The target is a bacterial protein, general stress protein 26: MDQTTALRLSRELIAAVPAAYLTTINAGVDFPETRAMLNLRNPALYPGLAAVFAGFGDDLGTYFSTNTSSPKVGQVTADPRACVYYCQPSDWHGLTLQGRLELVEDPALKAALWQPGWEMYYPAGVGDPDYALLRFRPVRAKFYHQLSVCTMDLAEHSA

The starting binder is an 81-residue miniprotein: MKKPIASEEVVKFVFDFLEKNGVEVKSDMSEKEKKKFAKAYVEAYKKLAKKYKLSPQDKNNLKFFLMEKVGDSNLSFFGLN

Folding the sequences together gives this model.
């Protein structure tokens, strides 16, 4: 499978699934830790974010909302290396992304990503000090669909 | 014919239900507190979903909140769809 096709199918998979599975390094115990995260790149779930991701092109990166107080934010601060996994098991479709996380400090970007109903997580709203936004920048991907596989070195993307 | 509901009213319904059942949501809940929370939360979700047409975003948001609070990545274990 060529890289152009694998990138297209990867974007289609990301757009189709409800969750992203984020692995961080828990330096305190020297083991990785994985949990499900909201998949903000799914346009059926987040139609108001379509404009944010429209300019990404071949950038398979994303954002994650989380809590500043959560262990994962401390983990990212200690070691920014991360893995993100997307899958549709019923179609034998999987995408592993390797890259780095960073905390987003820009209030305008945090406000742009804010979604209705997130008051459940962040009672003080978009300005809640416990509202944290992470940017994931992948550098390598492994794609699997049916009997086809592809490993991709990804171009470094700004912003 | 289920009625639509705004996302902020979904949030209010759930927290009002938890309060009525004596459940406090904390960042550092004990295992006993997590079980009490999960039981009340799943009941709130089922009542809400029976009465209203929940958007895909609100359903997804509610499922992930439960997972975040109890640390369980297997949402099917709690009977939420």
């Amino acid at each position: 499978m060529d890289q152009t096709t694998a990138l297209r199918l990867s974007r289609e998979l990301i757009a189709a699934v409800p969750a992203a599975y984020l692995t961080t390094i828990n330096a305190g115990v020297d083991f990785p830790e994985t949990r499900a995260m909201l998949n903000l790149r799914n346009p059926a779930l987040y139609p108001g974010l379509a404009a944010v991701f429209a300019g990404f092109g071949d950038d398979l990166g994303t954002y994650f909302s989380t809590n500043t107080s959560s262990p994962k934010v401390g983990q990212v601060t200690a070691d920014p290396r991360a893995c993100v996994y997307y899958c549709q098991p019923s179609d034998w479709h999987g995408l592993t992304l390797q890259g780095r996380l960073e905390l987003v400090e820009d209030p305008a970007l945090k406000a742009a990503l804010w979604q209705p109903g997130w008051e459940m997580y962040y009672p003080a709203g978009v300005g809640d000090p416990d509202y944290a936004l992470l940017r994931f920048r992948p550098v390598r991907a492994k794609f699997y669909h049916q009997l086809s596989v592809c490993t991709m070195d990804l171009a470094e993307h700004s912003a | 014919m289920k009625k639509p509901i705004a996302s902020e009213e979904v949030v209010k319904f759930v927290f009002d239900f938890l309060e009525k059942n004596g459940v406090e949501v904390k960042s550092d809940m004990s295992e006993k507190e997590k079980k009490k929370f999960a039981k009340a939360y799943v009941e709130a979700y089922k009542k809400l979903a029976k009465k209203y047409k929940l958007s895909p975003q609100d359903k997804n948001n509610l499922k992930f909140f439960l997972m975040e609070k109890v640390g369980d990545s297997n949402l099917s274990f709690f009977g939420l769809n």

At the site, the target presents a loop and short helix running from P116 to Y121, a strand surface formed by A19, A36, M37 and L38, and a loop carrying L45 and Y46. The binder's first helix lies against P116, G117 and M120, while its third helix reaches all three regions. Every structure and outcome here is computed, and none has been measured. Each step makes its swaps in the template, the best design so far.

Is F15W+N74E predicted to make this binder stickier to the target? Yes, much stickier. In the first helix, W15 rests on the target's M120 just as F15 did, but offers a broader ring to that flexible, nonpolar side chain. Position 74, in a loop, has no steady contact before or after. Binder N60 also gains a hydrogen bond to target Y46. The larger ring is a plausible cause, though the swaps are not separated. Both enter the template.

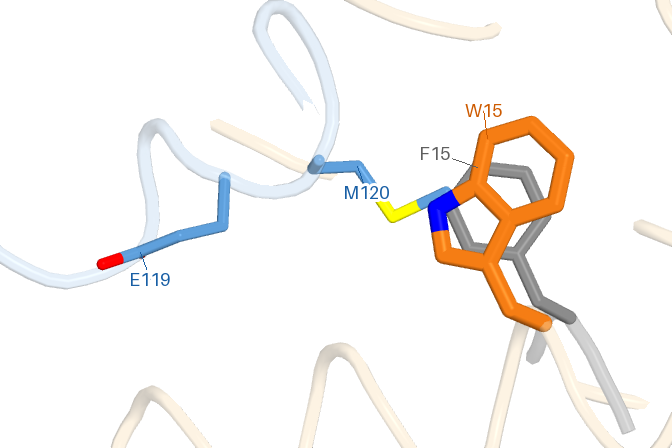
F15W beside target E119 and M120, with the old side chain gray, the new one orange and target residues blue. Throughout, dashed lines are the polar contacts of just the one model drawn; the text goes by what most predictions agree on, which may be fewer bonds.

Does predicted binding survive N60V+N61D intact? No, it weakens sharply. In the template, these third-helix asparagines both hydrogen-bond to target Y46, and N60 also leans on L45. Valine has no polar side-chain group, and aspartate brings a charge. The variant cannot be placed reliably on the target, so those explanations remain inferences.

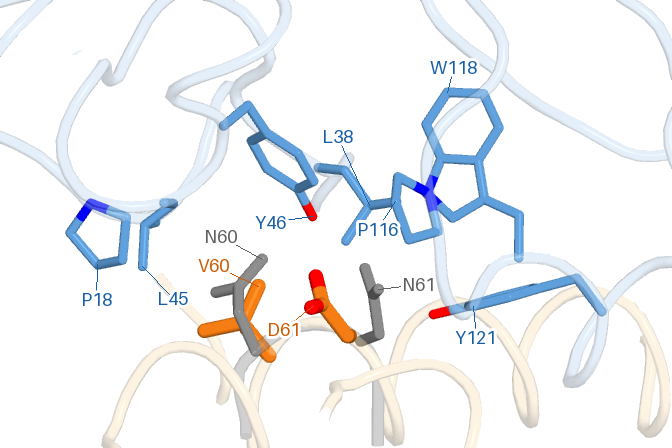
N60V+N61D laid onto the template's pose, near target L45, Y46 and Y121.

Which way does computed binding move with W15Y+F65W? Steeply downward. Binder W15 and F65, from the first and third helices, both touch target M120, and F65 also meets Y121. One ring shrinks while the other grows. Tryptophan may be too bulky at 65, but with no dependable model of the complex we cannot tell.

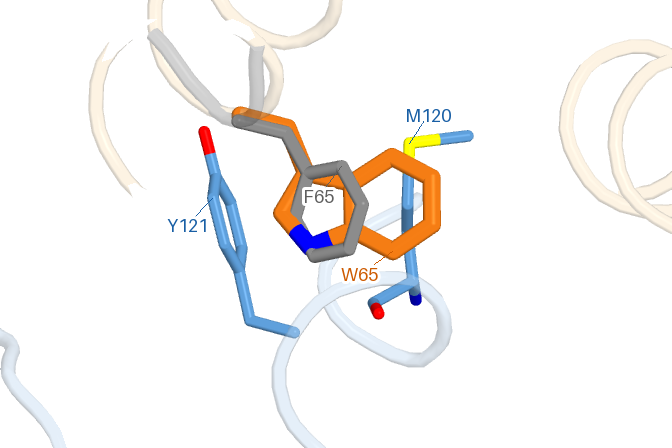
F65W beside target M120 and Y121.

For predicted binding, is F64L+E68D an upgrade or a downgrade? A large downgrade. The third helix's F64 spreads over target A19, A36, M37 and L38, whereas leucine keeps only L38. Binder M67 loses target A36 too, and N60 trades Y46 for the backbone of P18. D68 preserves the salt bridge E68 made with target K72, so lost nonpolar coverage seems the likelier cost.

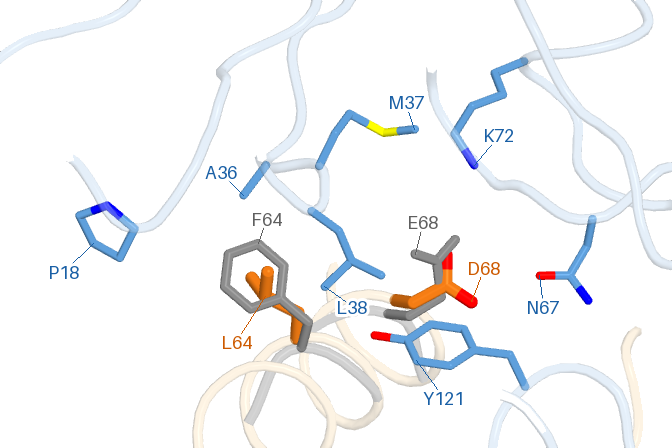
F64L+E68D with target A36, M37, L38 and K72.

Would we expect the binder to bind better or worse after N61M+F64L? Far worse. M61 gives up the hydrogen bond to target Y46 and lies against G117, M120 and Y121. L64 holds more of the strand surface this time, but still misses A19. Binder Q57 and N60 lose their hydrogen bonds to the target's P116 backbone and Y46, although N60 finds the P18 backbone. The added nonpolar contact apparently cannot make up the losses.

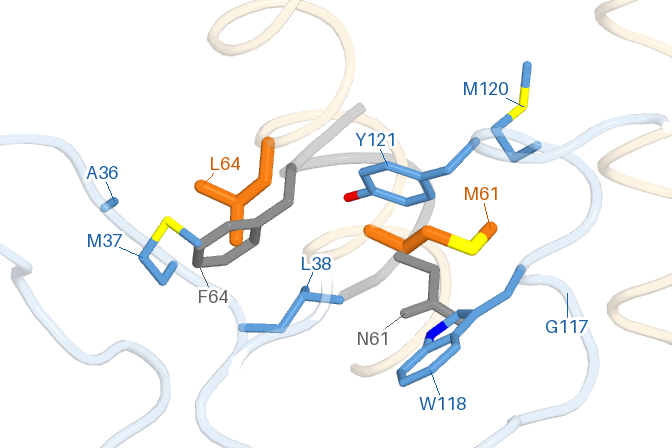
N61M+F64L with target A36, M37, L38, M120 and Y121.

With V14L+N60V in the binder, would the modelled complex be more or less stable? Much less stable, and no trustworthy arrangement emerges. First-helix V14 sits against target M120, where a longer leucine might crowd. Valine at 60 again removes the amide that bonds to target Y46, and its branched side chain is a poor helix former. Either swap could be responsible.

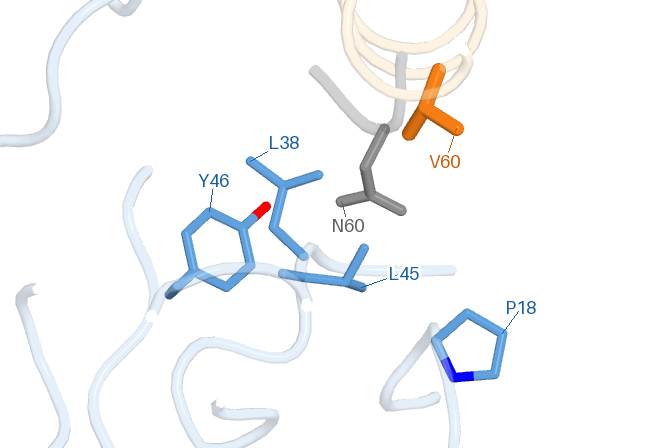
N60V near target P18, L38, L45 and Y46.

Should D28K+Q57R make the binder stickier, by prediction? No, far less sticky. D28 is a loop residue with no lasting target contact. Q57, in the third helix, rests on target L45 and Y46 and hydrogen-bonds to the P116 backbone. A long, charged arginine may suit that largely nonpolar corner badly, though the variant's position is too uncertain to show it.

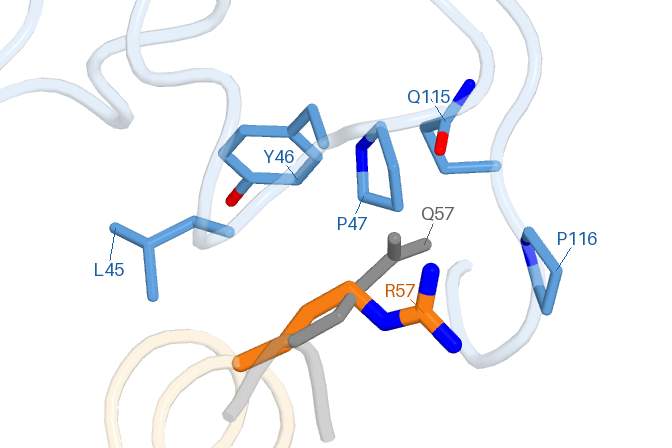
Q57R near target L45, Y46, Q115 and P116.

Does computed binding come through A6T+N61D intact? No, it weakens. Loop position 6 stays clear of the target. D61 keeps the hydrogen bond to target Y46 and its own backbone bond to Y121, and adds one to W118, while binder M67 loses target A36. An extra hydrogen bond is no guarantee of improvement; perhaps stripping water from the carboxylate costs more than the bond repays.

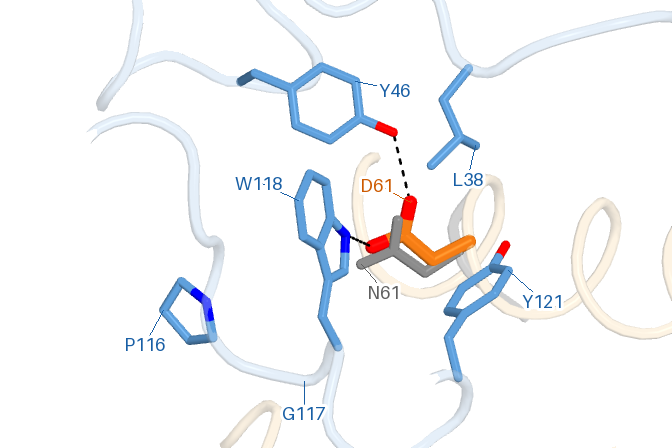
N61D with target Y46, W118 and Y121.

In which direction does N60K+N61G shift predicted binding? Downward, a long way. Both binder amides that bond to target Y46 disappear. Lysine brings a charge next to the target's L45, and glycine tends to loosen a helix. Both are reasonable suspects, but the model settles on no reliable placement.

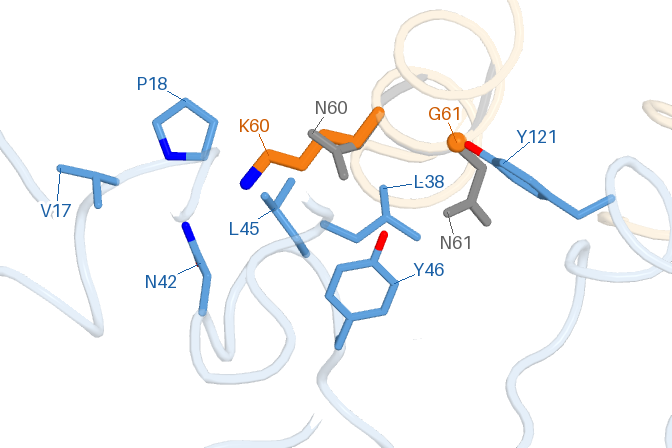
N60K+N61G laid onto the template's pose, near target L45, Y46 and Y121.

Is Q57S+N60L a predicted upgrade or downgrade? A severe downgrade. The short S57 only grazes target L45 and Y46 and drops the bond to the P116 backbone. L60 still touches L45 but cannot hydrogen-bond to Y46. Binder N61 loses Y46 as well, now leaning on Y121, while F64 and M67 lose target A19 and A36. The third helix seems less well seated along its length.

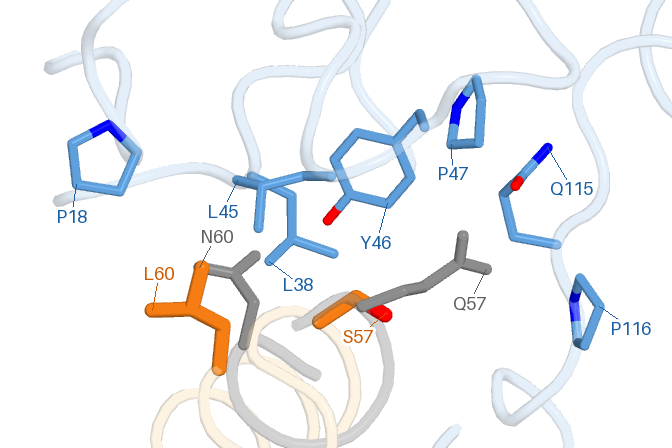
Q57S+N60L with target L45, Y46 and P116.

Would binding be modelled as better or worse after N60V+F64I? Much worse, with no convincing bound structure. The binder loses both the amide facing target Y46 and the flat ring covering the strand surface. Isoleucine is nonpolar like phenylalanine, but it probably cannot span the same area.

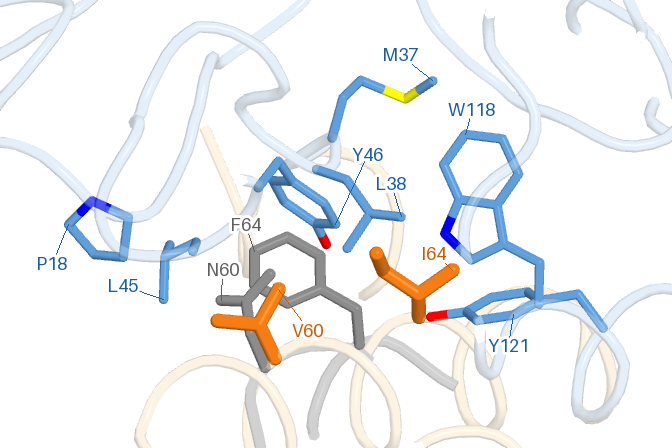
N60V+F64I laid onto the template's pose, near target M37, L38, L45 and Y46.

If N61D+F64L went in, would the computed complex gain or lose stability? It would lose a great deal. D61 again bonds to target Y46 and W118, L64 retreats to L38 alone, and binder N60 switches from Y46 to the P18 backbone. The drop is larger than with A6T+N61D, which supports the idea that the ring at 64 matters.

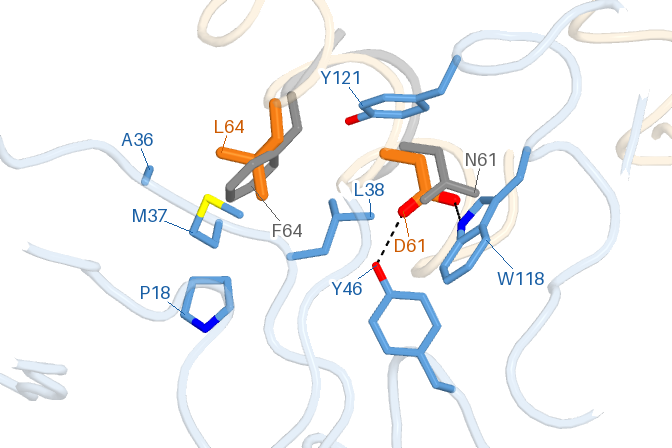
N61D+F64L with target L38, Y46, W118 and Y121.

Does S7L+F64S give a stickier binder in the prediction? No, a far less sticky one. S7, in the first helix, touches target P116, and leucine adds bulk there. Serine at 64 is small and polar, and would presumably leave the target's strand surface bare. The new contacts cannot be read with any confidence.

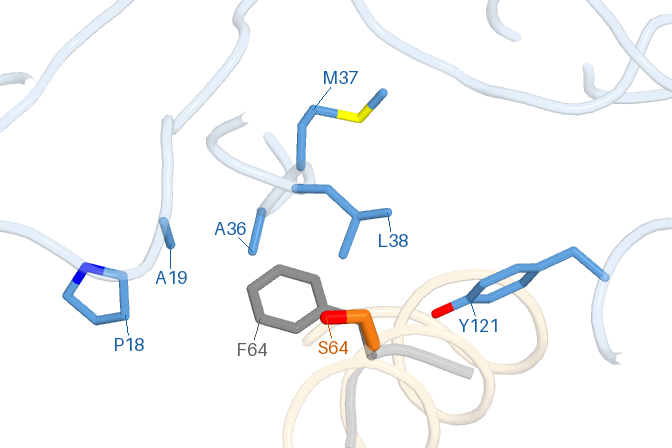
F64S near target A19, A36, M37 and L38.

Is binding expected to survive E8K+Q57F intact? Yes, and it improves. First-helix E8 had no steady contact, whereas K8 lies against target E119 and forms a salt bridge. F57 gives up L45 and the P116 hydrogen bond, but spreads across target Y46, Q115, P116, G117 and W118. A broad ring seems to suit this corner better than arginine or serine, though the credit may be shared with K8. Binder S7 leaves P116, N60 and N61 release Y46, and N61 bonds to the G117 backbone, so the bonds to Y46 are evidently dispensable here. The template takes both swaps.

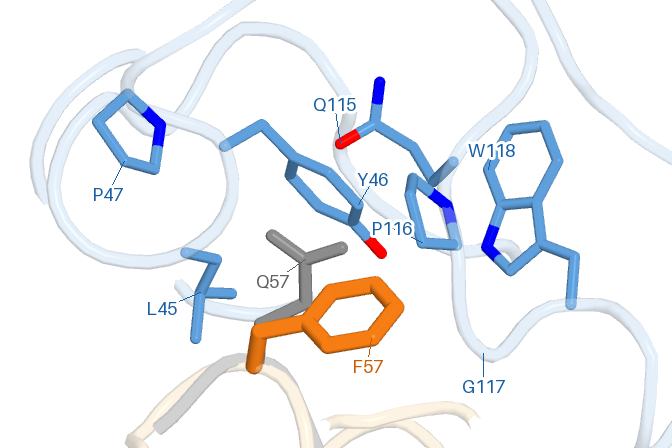
Q57F with target Y46, Q115, P116, G117 and W118.

Where does predicted binding go with Y41F+F65Y? Upward. In the second helix, Y41 only brushed target M120, and F41 has no steady contact. Y65 keeps what F65 had: contact with target M120 and Y121, and a backbone hydrogen bond to Y121. In effect one hydroxyl leaves and another arrives, and the contacts do not explain the gain. Both swaps are carried forward.

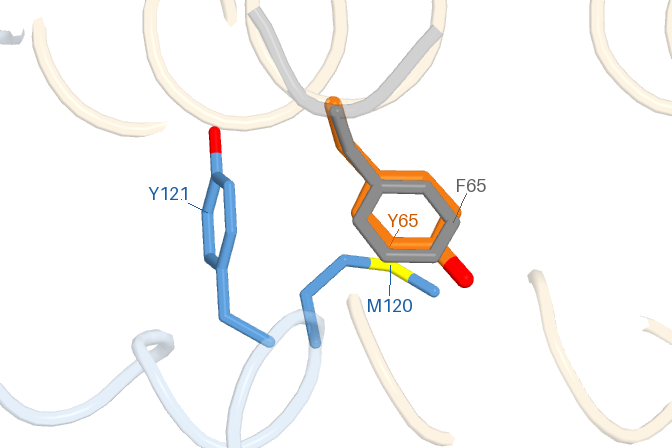
F65Y beside target M120 and Y121.

Is M29L+N81D an upgrade or a downgrade for computed binding? Neither; it is a sideways move. Both positions lie in binder loops, with no steady target contact before or after. Little change is what we might expect away from the interface, and the template stays as it is.

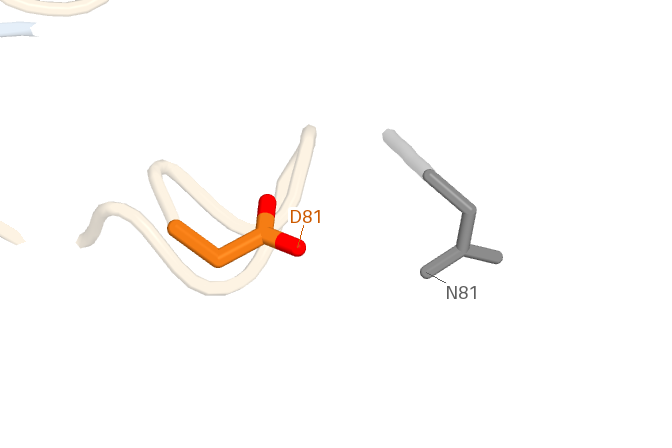
N81D, with the old binder laid onto the new pose and no target residue close enough to draw.

Is the binder predicted to bind better or worse after Y65N+E68V? Far worse. Asparagine removes the ring that lies on target M120 and Y121, while valine replaces a glutamate that now only skims target N67 and Y121. The ring looks like the greater loss, although valine could also unsettle the helix. No dependable complex is available to decide.

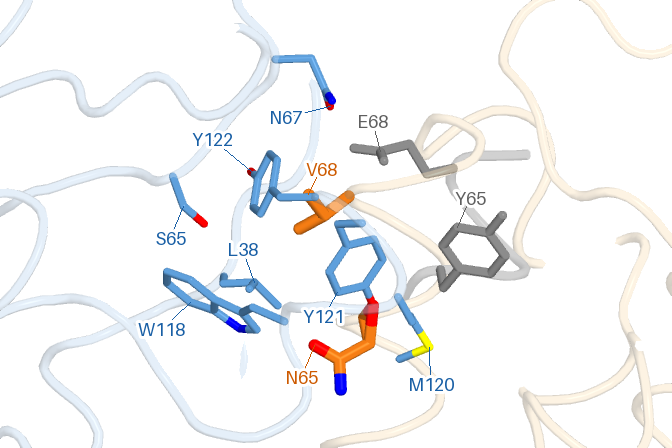
Y65N+E68V near target N67, M120 and Y121.

Would K8E+W15Y leave the modelled complex more or less stable? About equally stable. E8 loses the salt bridge and puts a like charge near target E119, while touching P116. W15 reaches target E119, M120 and P123 in this template; Y15 keeps M120 and adds a hydrogen bond to its backbone. Either the effects offset each other or neither matters much. This hints that F57 drove the gain from E8K+Q57F, and that F65W drove the loss from W15Y+F65W, without proving either. The template is unchanged.

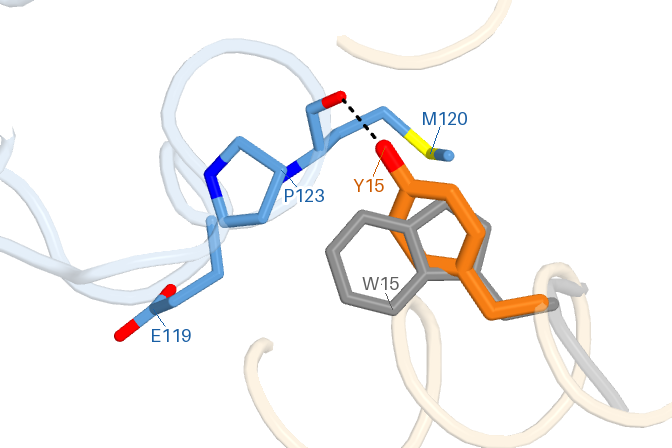
W15Y beside target E119, M120 and P123.

The best design overall carries E8K+F15W+Y41F+Q57F+F65Y+N74E and is predicted to bind far better than the start, with a confidently modelled interface: MKKPIASKEVVKFVWDFLEKNGVEVKSDMSEKEKKKFAKAFVEAYKKLAKKYKLSPFDKNNLKFYLMEKVGDSELSFFGLN

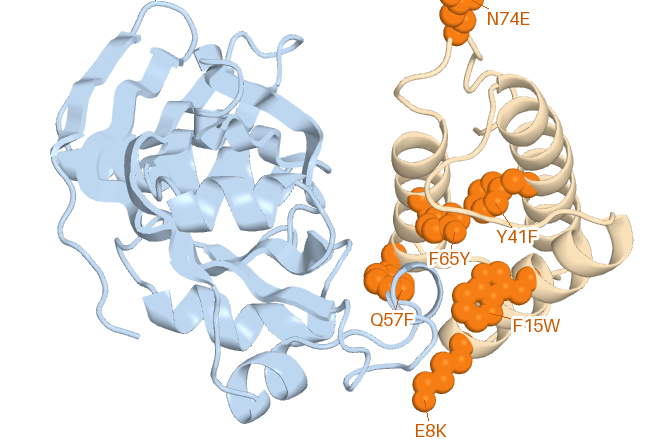
The whole final complex, with the target pale blue, the binder pale orange and side chains that differ from the start as orange spheres.

What, then, does this target want? The predictions favor aromatic rings on the binder's third helix: phenylalanine at 57 between target Y46 and the Q115 to W118 stretch, phenylalanine at 64 across the strand surface, and tyrosine or phenylalanine at 65 against M120 and Y121. They favor surrounding target M120 with binder V11, V14, L62 and a large ring at 15, tryptophan or possibly tyrosine. Lysine at 8 complements target E119 but appears optional.

They also favor keeping the small, neutral asparagines at binder positions 60 and 61, next to target L45 and the G117 backbone, since every variant replacing either fared worse. They argue against leucine, isoleucine or serine at 64, arginine or serine at 57, and tryptophan or asparagine at 65. Because the swaps always came in pairs, these preferences are inferred from the pattern, and the one against shrinking F64 is among the best supported.